# Editing a minibinder against a ComF family protein

The target is a ComF family protein from Pseudomonadota.

Target sequence: MRRCGACLGQEVALDLSVAGVDYGFPWNELLQQFKFGGRPELAELLLDRLDAALDDARPPAPDWLLPVPLALPRLRERGYNQSWELARRMARRRGLRCDARLLLRLRDTPHQIALPAAQRASNMRGAFAVEPLRLAELRGRSVALVDDVMTTGATLRELARVLRAAGVIHVQAWIIARTPLPP

Starting minibinder: MSEEDKELLKEVKEIVDKVIEKADSPEEAVEEVARKVAKRLRGKDFAFKLAVGYLIIFYVAERAMKEPESKLKAGFMDLRKPMKKFTKLMKKS

Structure prediction before any mutation:
């Protein structure tokens, strides 16, 4: 996996990432249907692409597969957490542990696309926590975070920082789609 | 997205609009759209073709919701039949 100069500091927080597809046609349209169209059945199709990428990359197996948490107002609006639908199915496919409540989102932060890249990390501070009564379940463990789309990775890096503060020793990201590099 | 991809997306939506006016069943509508775009999908990998197949089904379903008849709407509660027809067509392309 190639790294750009802007990503060098980010490696320390997130050990690696695997993306199933680039965010573009036809996947961007399907992801919209999955996210907003009430079509959770698309999870298996999307995960087939991520599975293929994981089989190729062969990352270390995590102890925990955890979804990027959705803020409560967003959960009420959408009716479900897309990342949880992906995580629970992937965990079943790969025989991994997963849990929807270990990671908490404490704030509904502004849309990351609306902010300059330099401000996205500070906007995320304080947005996430590990469930306080369950910290011991993560200490000394490895985690893969699951999300549908990664643009800048700011959310994933802040989650990785929170997990490392809880004693997690390896944090990777498994995502359906990554925003492609400009031509 | 590429110009080719933009044209494909536009064409799929236009064909769906025309097919909805004439189709007697959801399966027929999906099959007709698939047949009309099959040449545009030649050379694409199978995952790409499957993704387009689901998009066709969803676009047909969305347009059908604006039409009368509960039978058509009920036909898209189960995606297996329309998707099976689509994949059969794409394996021959």
């Amino acid at each position: 996996m190639r790294r750009c100069g802007a990503c060098l500091g980010q490696e320390v927080a997130l050990d690696l990432s695997v993306a199933g597809v680039d965010y573009g046609f036809p996947w961007n349209e399907l992801l919209q249907q999955f996210k907003f169209g009430g079509r959770p059945e698309l999870a298996e199709l999307l995960l087939d692409r991520l599975d293929a990428a994981l089989d190729d990359a062969r990352p270390p197996a995590p102890d925990w597969l955890l979804p990027v948490p959705l803020a409560l107002p967003r959960l009420r609006e959408r009716g479900y957490n897309q990342s949880w639908e992906l995580a629970r199915r992937m965990a079943r496919r790969r025989g991994l542990r997963c849990d929807a409540r270990l990671l908490l989102r404490l704030r509904d932060t502004p849309h990351q696309i609306a902010l300059p890249a330099a401000q996205r990390a500070s906007n995320m501070r304080g947005a996430f926590a590990v469930e306080p009564l369950r910290l011991a379940e993560l200490r000394g463990r490895s985690v893969a975070l699951v999300d549908d789309v990664m643009t800048t990775g700011a959310t994933l890096r802040e989650l990785a920082r929170v997990l490392r503060a809880a004693g997690v020793i390896h944090v990777q990201a498994w995502i359906i789609a990554r925003t492609p590099l400009p031509p | 997205m590429s110009e080719e991809d933009k044209e494909l997306l536009k064409e799929v939506k236009e064909i769906v609009d025309k097919v909805i006016e004439k189709a007697d069943s959801p399966e027929e509508a999906v099959e007709e759209v698939a047949r009309k775009v099959a040449k545009r999908l030649r050379g694409k990998d199978f995952a790409f073709k499957l993704a387009v197949g689901y998009l066709i089904i969803f676009y047909v379903a969305e347009r059908a919701m604006k039409e009368p008849e509960s039978k058509l709407k009920a036909g898209f509660m189960d995606l297996r039949k329309p998707m099976k027809k689509f994949t059969k067509l794409m394996k021959k392309s």

Every structure and binding outcome here comes from prediction, and none has been measured.

## Round 1: p.Leu8Asp/p.Leu9Glu

Both leucines sit in the binder's first helix, against Phe25 in a target loop, and Leu9 also touches target Glu29. The variant is a better predicted binder than the starting design and becomes the incumbent.

Asp8 and Glu9 both still touch Phe25. Glu9 lies near the like charge of Glu29, but binder Lys13 now forms a salt bridge with that glutamate, which may compensate. This edge of the interface apparently tolerates charge, though neither edit can be credited separately.

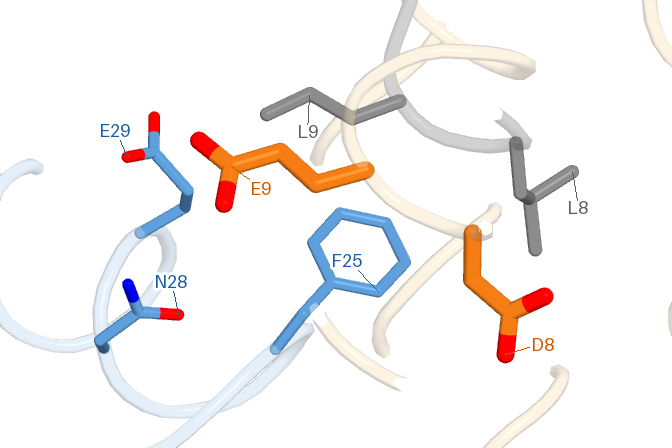
The p.Leu8Asp/p.Leu9Glu edits beside target Phe25, Asn28 and Glu29, with old side chains gray, new ones orange and target residues blue. In every panel, a dashed line is a polar contact in that particular model; the text goes by what most predictions agree on, which may be fewer bonds.

## Round 2: p.Ala51Phe

Ala51, in the binder's third helix, rests against target Pro26 and Trp27. With phenylalanine here, the design is a far poorer predicted binder, and the incumbent stays.

The model cannot place the variant reliably, so there are no new contacts to read. Probably the helix lies so close to the target here that a ring has nowhere to go.

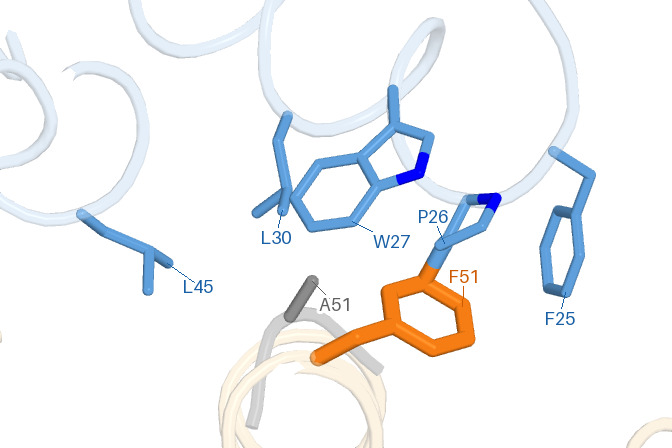
The p.Ala51Phe edit with target Phe25, Pro26, Trp27, Leu30 and Leu45.

## Round 3: p.Phe58Arg

Further along the third helix, Phe58 touches target Gln33, Arg39 and Leu42. Arginine is predicted to bind more tightly, and this variant takes over as the incumbent.

Arg58 gives up Leu42 but donates a hydrogen bond to Gln33, while binder Tyr54 gains a hydrogen bond to target Glu41 and a contact with Leu30. These gains seem to outweigh both the nearby positive charge of Arg39 and the loss of the Lys13 salt bridge. A polar side chain plausibly suits this largely polar patch.

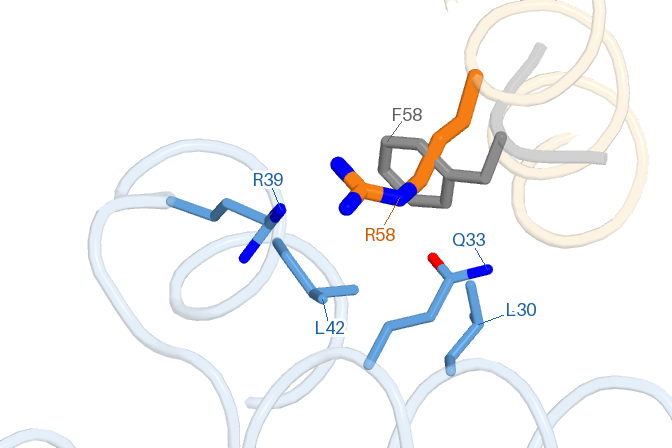
The p.Phe58Arg edit with target Leu30, Gln33, Arg39 and Leu42.

## Round 4: p.Asp5Asn/p.Phe48Ala

Binder Asp5 touches target Phe25 from the first helix, and Phe48 covers Phe25 and Pro26 from the third. The pair is expected to hurt badly and is dropped.

No dependable complex emerges. Removing an aromatic ring from a hydrophobic patch is a likelier cause than trading an acid for its amide, but the two effects cannot be separated.

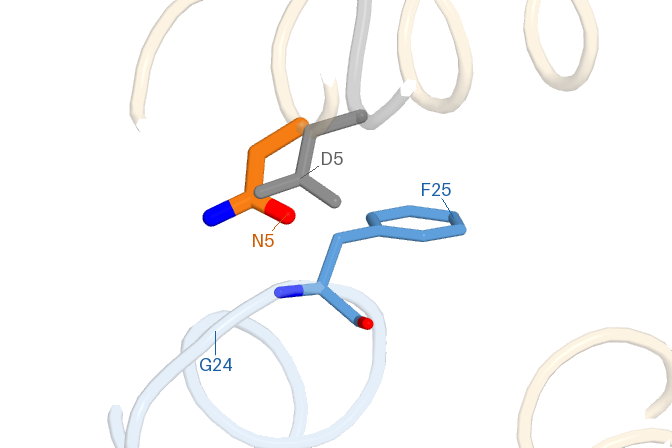
The p.Asp5Asn edit beside target Gly24 and Phe25.

## Round 5: p.Lys36Glu/p.Leu50Gln

Lys36, in the binder's second helix, has no lasting contact with the target, and Leu50 only grazes target Leu45. The variant is superior by the score, so both edits enter the incumbent.

Glu36 stays out of the interface, while Gln50 settles more fully against Leu45. Glutamine may suit this rim position by laying its methylenes on the leucine and leaving its amide in water. The charge reversal at 36 could also contribute indirectly.

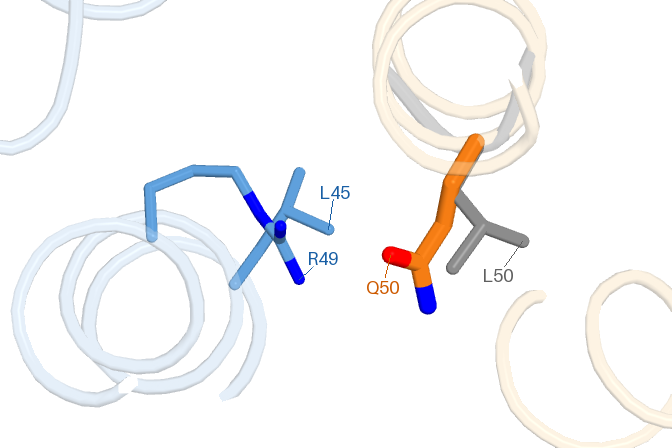
The p.Leu50Gln edit beside target Leu45 and Arg49.

## Round 6: p.Asp8Ser/p.Leu55Phe

Binder Asp8 touches target Phe25, and Leu55 lies centrally against Phe25, Pro26, Glu29 and Leu30. The variant is predicted to bind much more weakly and is not kept.

Its position on the target is too uncertain to interpret. I suspect that a rigid ring crowds the space Leu55 fills, although the serine may share the blame.

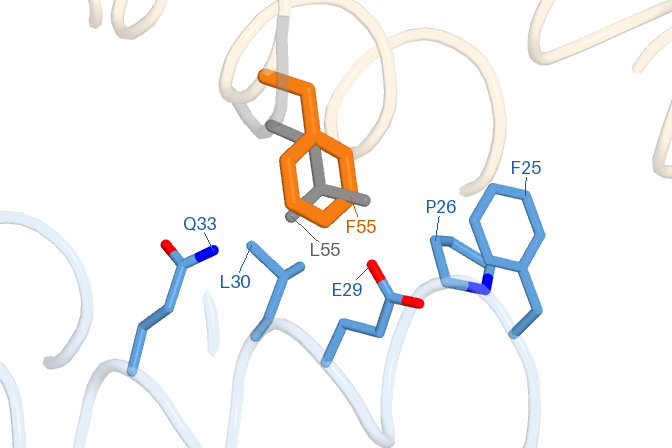
The p.Leu55Phe edit among target Phe25, Pro26, Glu29, Leu30 and Gln33.

## Round 7: p.Ala51Leu/p.Arg58Glu

Binder Ala51 meets target Pro26 and Trp27, while Arg58 hydrogen-bonds to Gln33 and lies alongside Arg39. The result is far inferior by the score, and the incumbent holds.

Again the model finds no convincing arrangement. Glutamate might seem a natural partner for Arg39, but any benefit could be masked by the added bulk at 51, where phenylalanine alone was enough to undo the predicted complex.

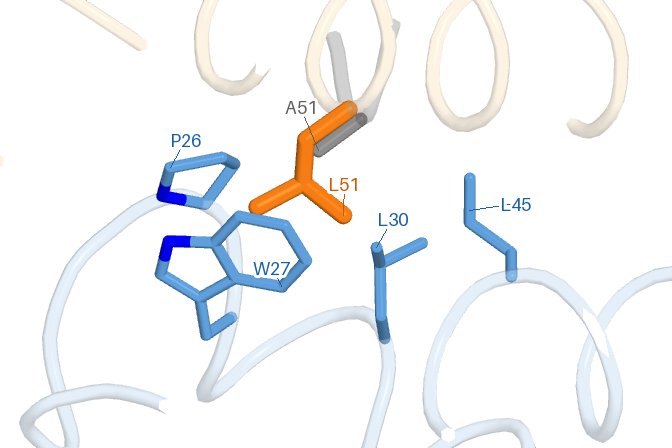
The p.Ala51Leu edit, with the variant laid onto the earlier design's pose, near target Pro26, Trp27, Leu30 and Leu45.

## Round 8: p.Ile20Leu/p.Ile57Phe/p.Lys88Glu

These residues lie in the binder's first, third and fifth helices, and none keeps a steady contact with the target. Together the edits are expected to help, and all three pass into the incumbent.

The new side chains also stay off the target. Elsewhere, binder Val12 reaches target Phe25, Leu55 leaves Pro26, and Leu79 leaves Arg39. The contacts do not explain the gain, which may reflect a change in how the binder's own helices fit together.

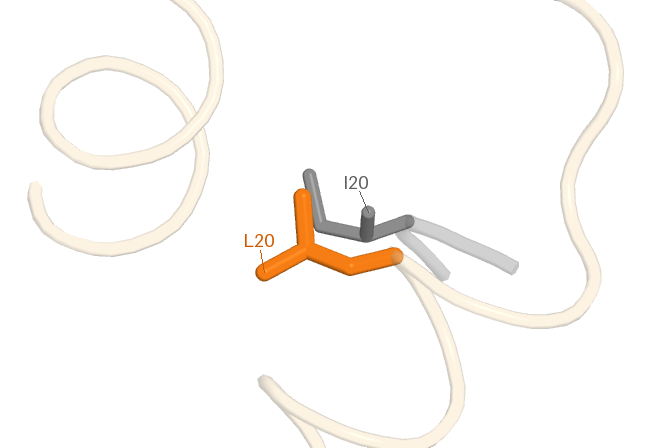
The p.Ile20Leu edit, with no target residue close enough to be drawn.

## Round 9: p.Met1Glu/p.Tyr54Lys/p.Leu79Arg

Binder Met1 now has no stable target contact. Tyr54 lies against target Leu30, Leu42 and Leu45 and hydrogen-bonds to Glu41, which Leu79 also touches from the fifth helix. This variant is a much poorer predicted binder and is set aside.

It yields no trustworthy binding mode. Positive charges near Glu41 look reasonable, but lysine is a poor substitute for a ring among leucines. Losing Tyr54 is the likeliest cause, though it is not tested alone.

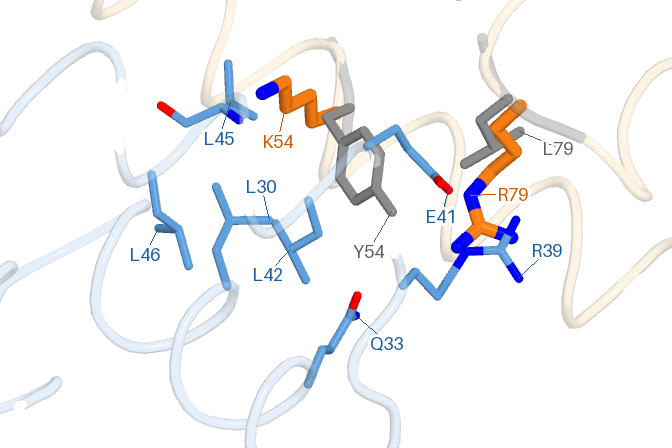
The p.Tyr54Lys/p.Leu79Arg edits, with the variant laid onto the earlier design's pose, near target Leu30, Gln33, Arg39, Glu41, Leu42, Leu45 and Leu46.

## Round 10: p.Val52Met/p.Arg58Leu

Binder Val52 touches target Pro26, and Arg58 bonds to Gln33 beside Arg39. The variant is predicted to bind more weakly, so the incumbent remains.

Met52 reaches Phe25 as well as Pro26, but binder Phe48 loses Phe25. Leu58 still touches Gln33 and Arg39 and removes the charge repulsion, yet its side chain cannot hydrogen-bond. Either the missing bond or the displacement of Phe48 could account for the decline.

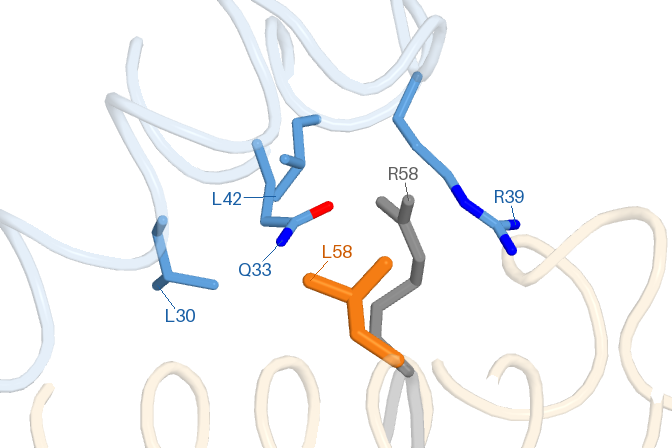
The p.Arg58Leu edit with target Leu30, Gln33, Arg39 and Leu42.

## Round 11: p.Asp5Met/p.Leu55Ile

Binder Asp5 rests on target Phe25, and Leu55 on Phe25, Glu29 and Leu30. The pair is expected to hurt substantially and is not carried forward.

Met5 only brushes Phe25 and Asn28, whereas Ile55 keeps the leucine's partners and adds Pro26. The contacts hardly explain so large a drop. Isoleucine's branch near the backbone may fit awkwardly, or the first helix may miss an aspartate near its start.

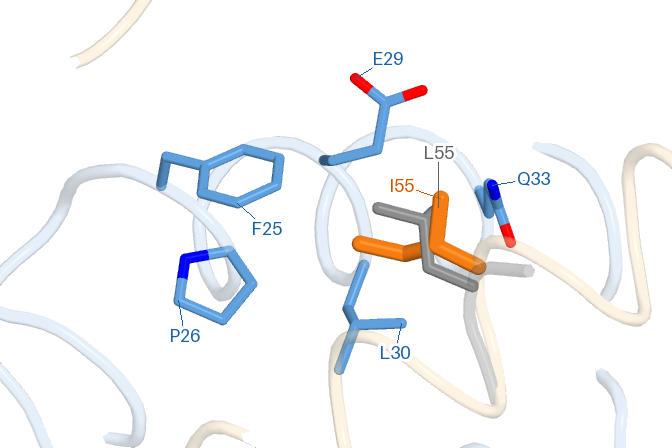
The p.Leu55Ile edit among target Phe25, Pro26, Glu29, Leu30 and Gln33.

## Round 12: p.Glu9Leu/p.Ala51Gly/p.Leu55Lys

Binder Glu9 touches target Phe25 near Glu29, Ala51 meets Pro26 and Trp27, and Leu55 covers Phe25, Glu29 and Leu30. By the score the variant is greatly inferior, and the incumbent is unchanged.

The model cannot settle on a docking. Leu9 was compatible with the starting complex, so suspicion falls on the other edits. Glycine removes a methyl contact and tends to loosen a helix, while lysine brings charge into a mostly hydrophobic site.

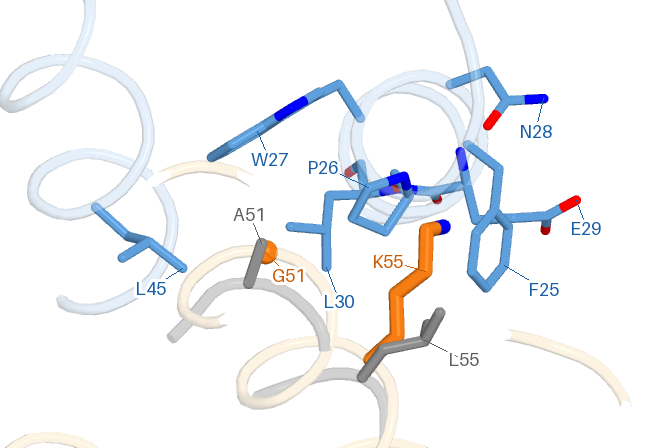
The p.Ala51Gly/p.Leu55Lys edits, with the variant laid onto the earlier design's pose, near target Phe25, Pro26, Trp27, Asn28, Glu29, Leu30 and Leu45.

## Round 13: p.Phe48Tyr/p.Leu79Val

Binder Phe48 lies over target Phe25 and Pro26, and Leu79 touches Glu41. The variant is a poorer predicted binder and is discarded.

Tyr48 keeps the phenylalanine's contacts, but the shorter Val79 scarcely reaches Glu41. Binder Tyr54 also loses target Leu45, and Arg58 loses its bond to Gln33. Even these conservative edits seem to shift the third helix, though which is responsible is unclear.

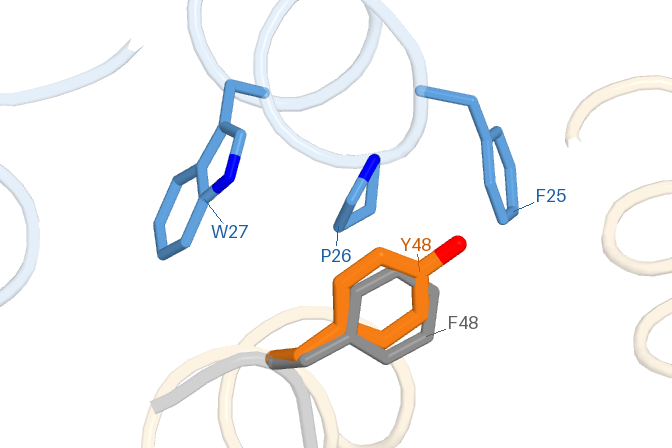
The p.Phe48Tyr edit beside target Phe25, Pro26 and Trp27.

## Round 14: p.Gln50Lys/p.Leu79Tyr

Binder Gln50 lies against target Leu45, and Leu79 against Glu41. The variant is predicted to bind far more weakly and does not replace the incumbent.

Lys50 keeps Leu45 and forms a salt bridge with target Asp48, binder Asp45 pairs with target Arg49, and Tyr79 touches Arg39 instead of Glu41. Meanwhile, binder Phe48 loses Phe25, Ala51 loses Pro26, and Tyr54 loses its hydrogen bond to Glu41. New salt bridges at the rim apparently cannot repay a disturbed center.

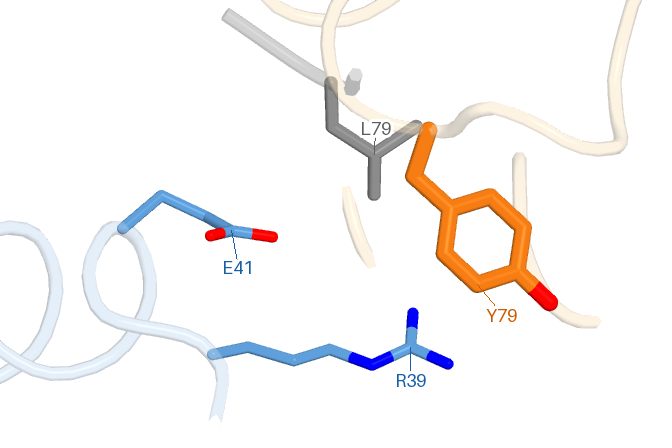
The p.Leu79Tyr edit beside target Arg39 and Glu41.

## Round 15: p.Ala51Ile

This edit again replaces the binder methyl group that faces target Pro26 and Trp27. It is expected to hurt severely, so alanine stays.

Ile51 keeps both partners and adds Leu30 and Leu45, but binder Tyr54 parts from Glu41 and Leu55 from Phe25. The larger side chain probably acts as a wedge, gaining contacts at its neighbors' expense. That reading fits the results with phenylalanine and leucine here.

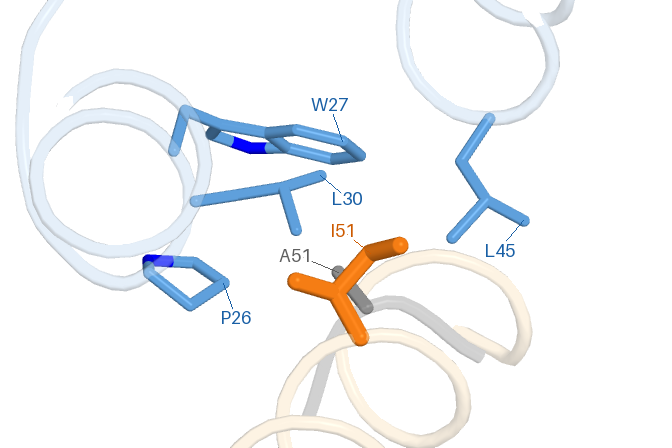
The p.Ala51Ile edit among target Pro26, Trp27, Leu30 and Leu45.

## Round 16: p.Arg58Ser

Binder Arg58 hydrogen-bonds to target Gln33 and runs alongside Arg39. With serine, predicted binding is about the same, and the incumbent keeps its arginine.

Ser58 preserves the bond to Gln33 without touching Arg39. Binder Tyr54 picks up Arg39, and Leu79 loses Glu41. This suggests that the hydrogen bond matters more at 58 than length or positive charge.

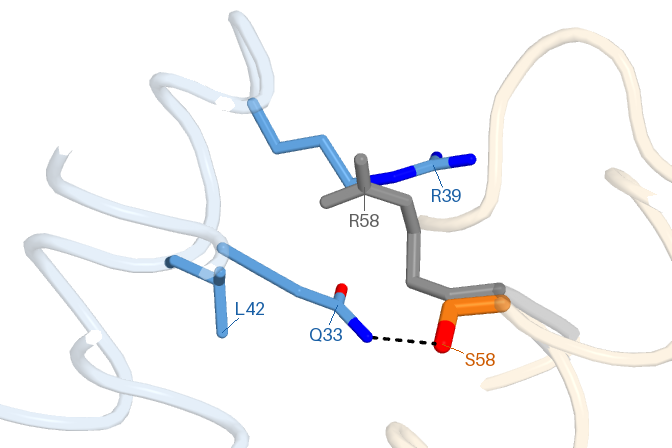
The p.Arg58Ser edit with target Gln33, Arg39 and Leu42.

## The final design

The best design is the incumbent from round 8, carrying p.Leu8Asp/p.Leu9Glu/p.Ile20Leu/p.Lys36Glu/p.Leu50Gln/p.Ile57Phe/p.Phe58Arg/p.Lys88Glu. It is a far better predicted binder than the starting design, and its interface is modelled with confidence.

Final sequence: MSEEDKEDEKEVKEIVDKVLEKADSPEEAVEEVAREVAKRLRGKDFAFKQAVGYLIFRYVAERAMKEPESKLKAGFMDLRKPMKKFTELMKKS

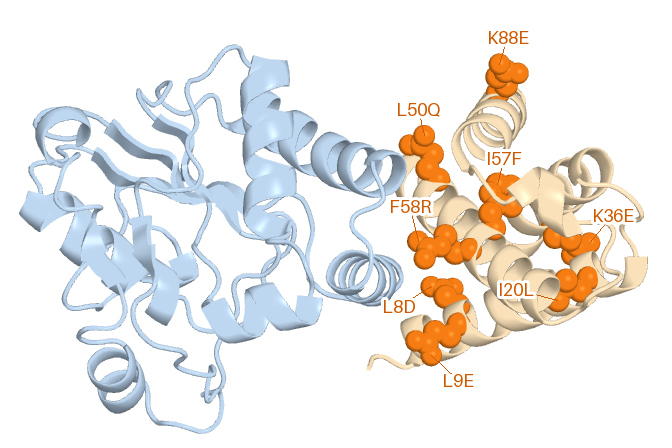
The whole final complex, with the target pale blue, the binder pale orange and side chains that differ from the start as orange spheres.

## What this target wants from a binder

The predictions favor a helix seated closely on the hydrophobic surface formed by target Phe25, Pro26, Trp27, Leu30, Leu42 and Leu45. The clearest preference is for alanine at binder position 51. Around it, the best design keeps aromatic Phe48, compact Val52 and Leu55, along with Tyr54, whose ring meets the leucines and whose hydroxyl bonds to target Glu41. The evidence for these neighbors is less direct, since each changes only alongside other edits.

At the margins, the predictions favor polar side chains: arginine or serine at binder position 58 to bond with target Gln33, and glutamine at 50 beside target Leu45. Binder Asp5, Asp8, Glu9 and Val12 gather around target Phe25, while Leu79 and Arg80 rest against target Glu41.

The predictions argue against bulk at binder position 51 and, more tentatively, against removing the rings at 48 and 54 or reshaping or charging position 55. Extra contacts and salt bridges are not expected to help when they unseat the third helix.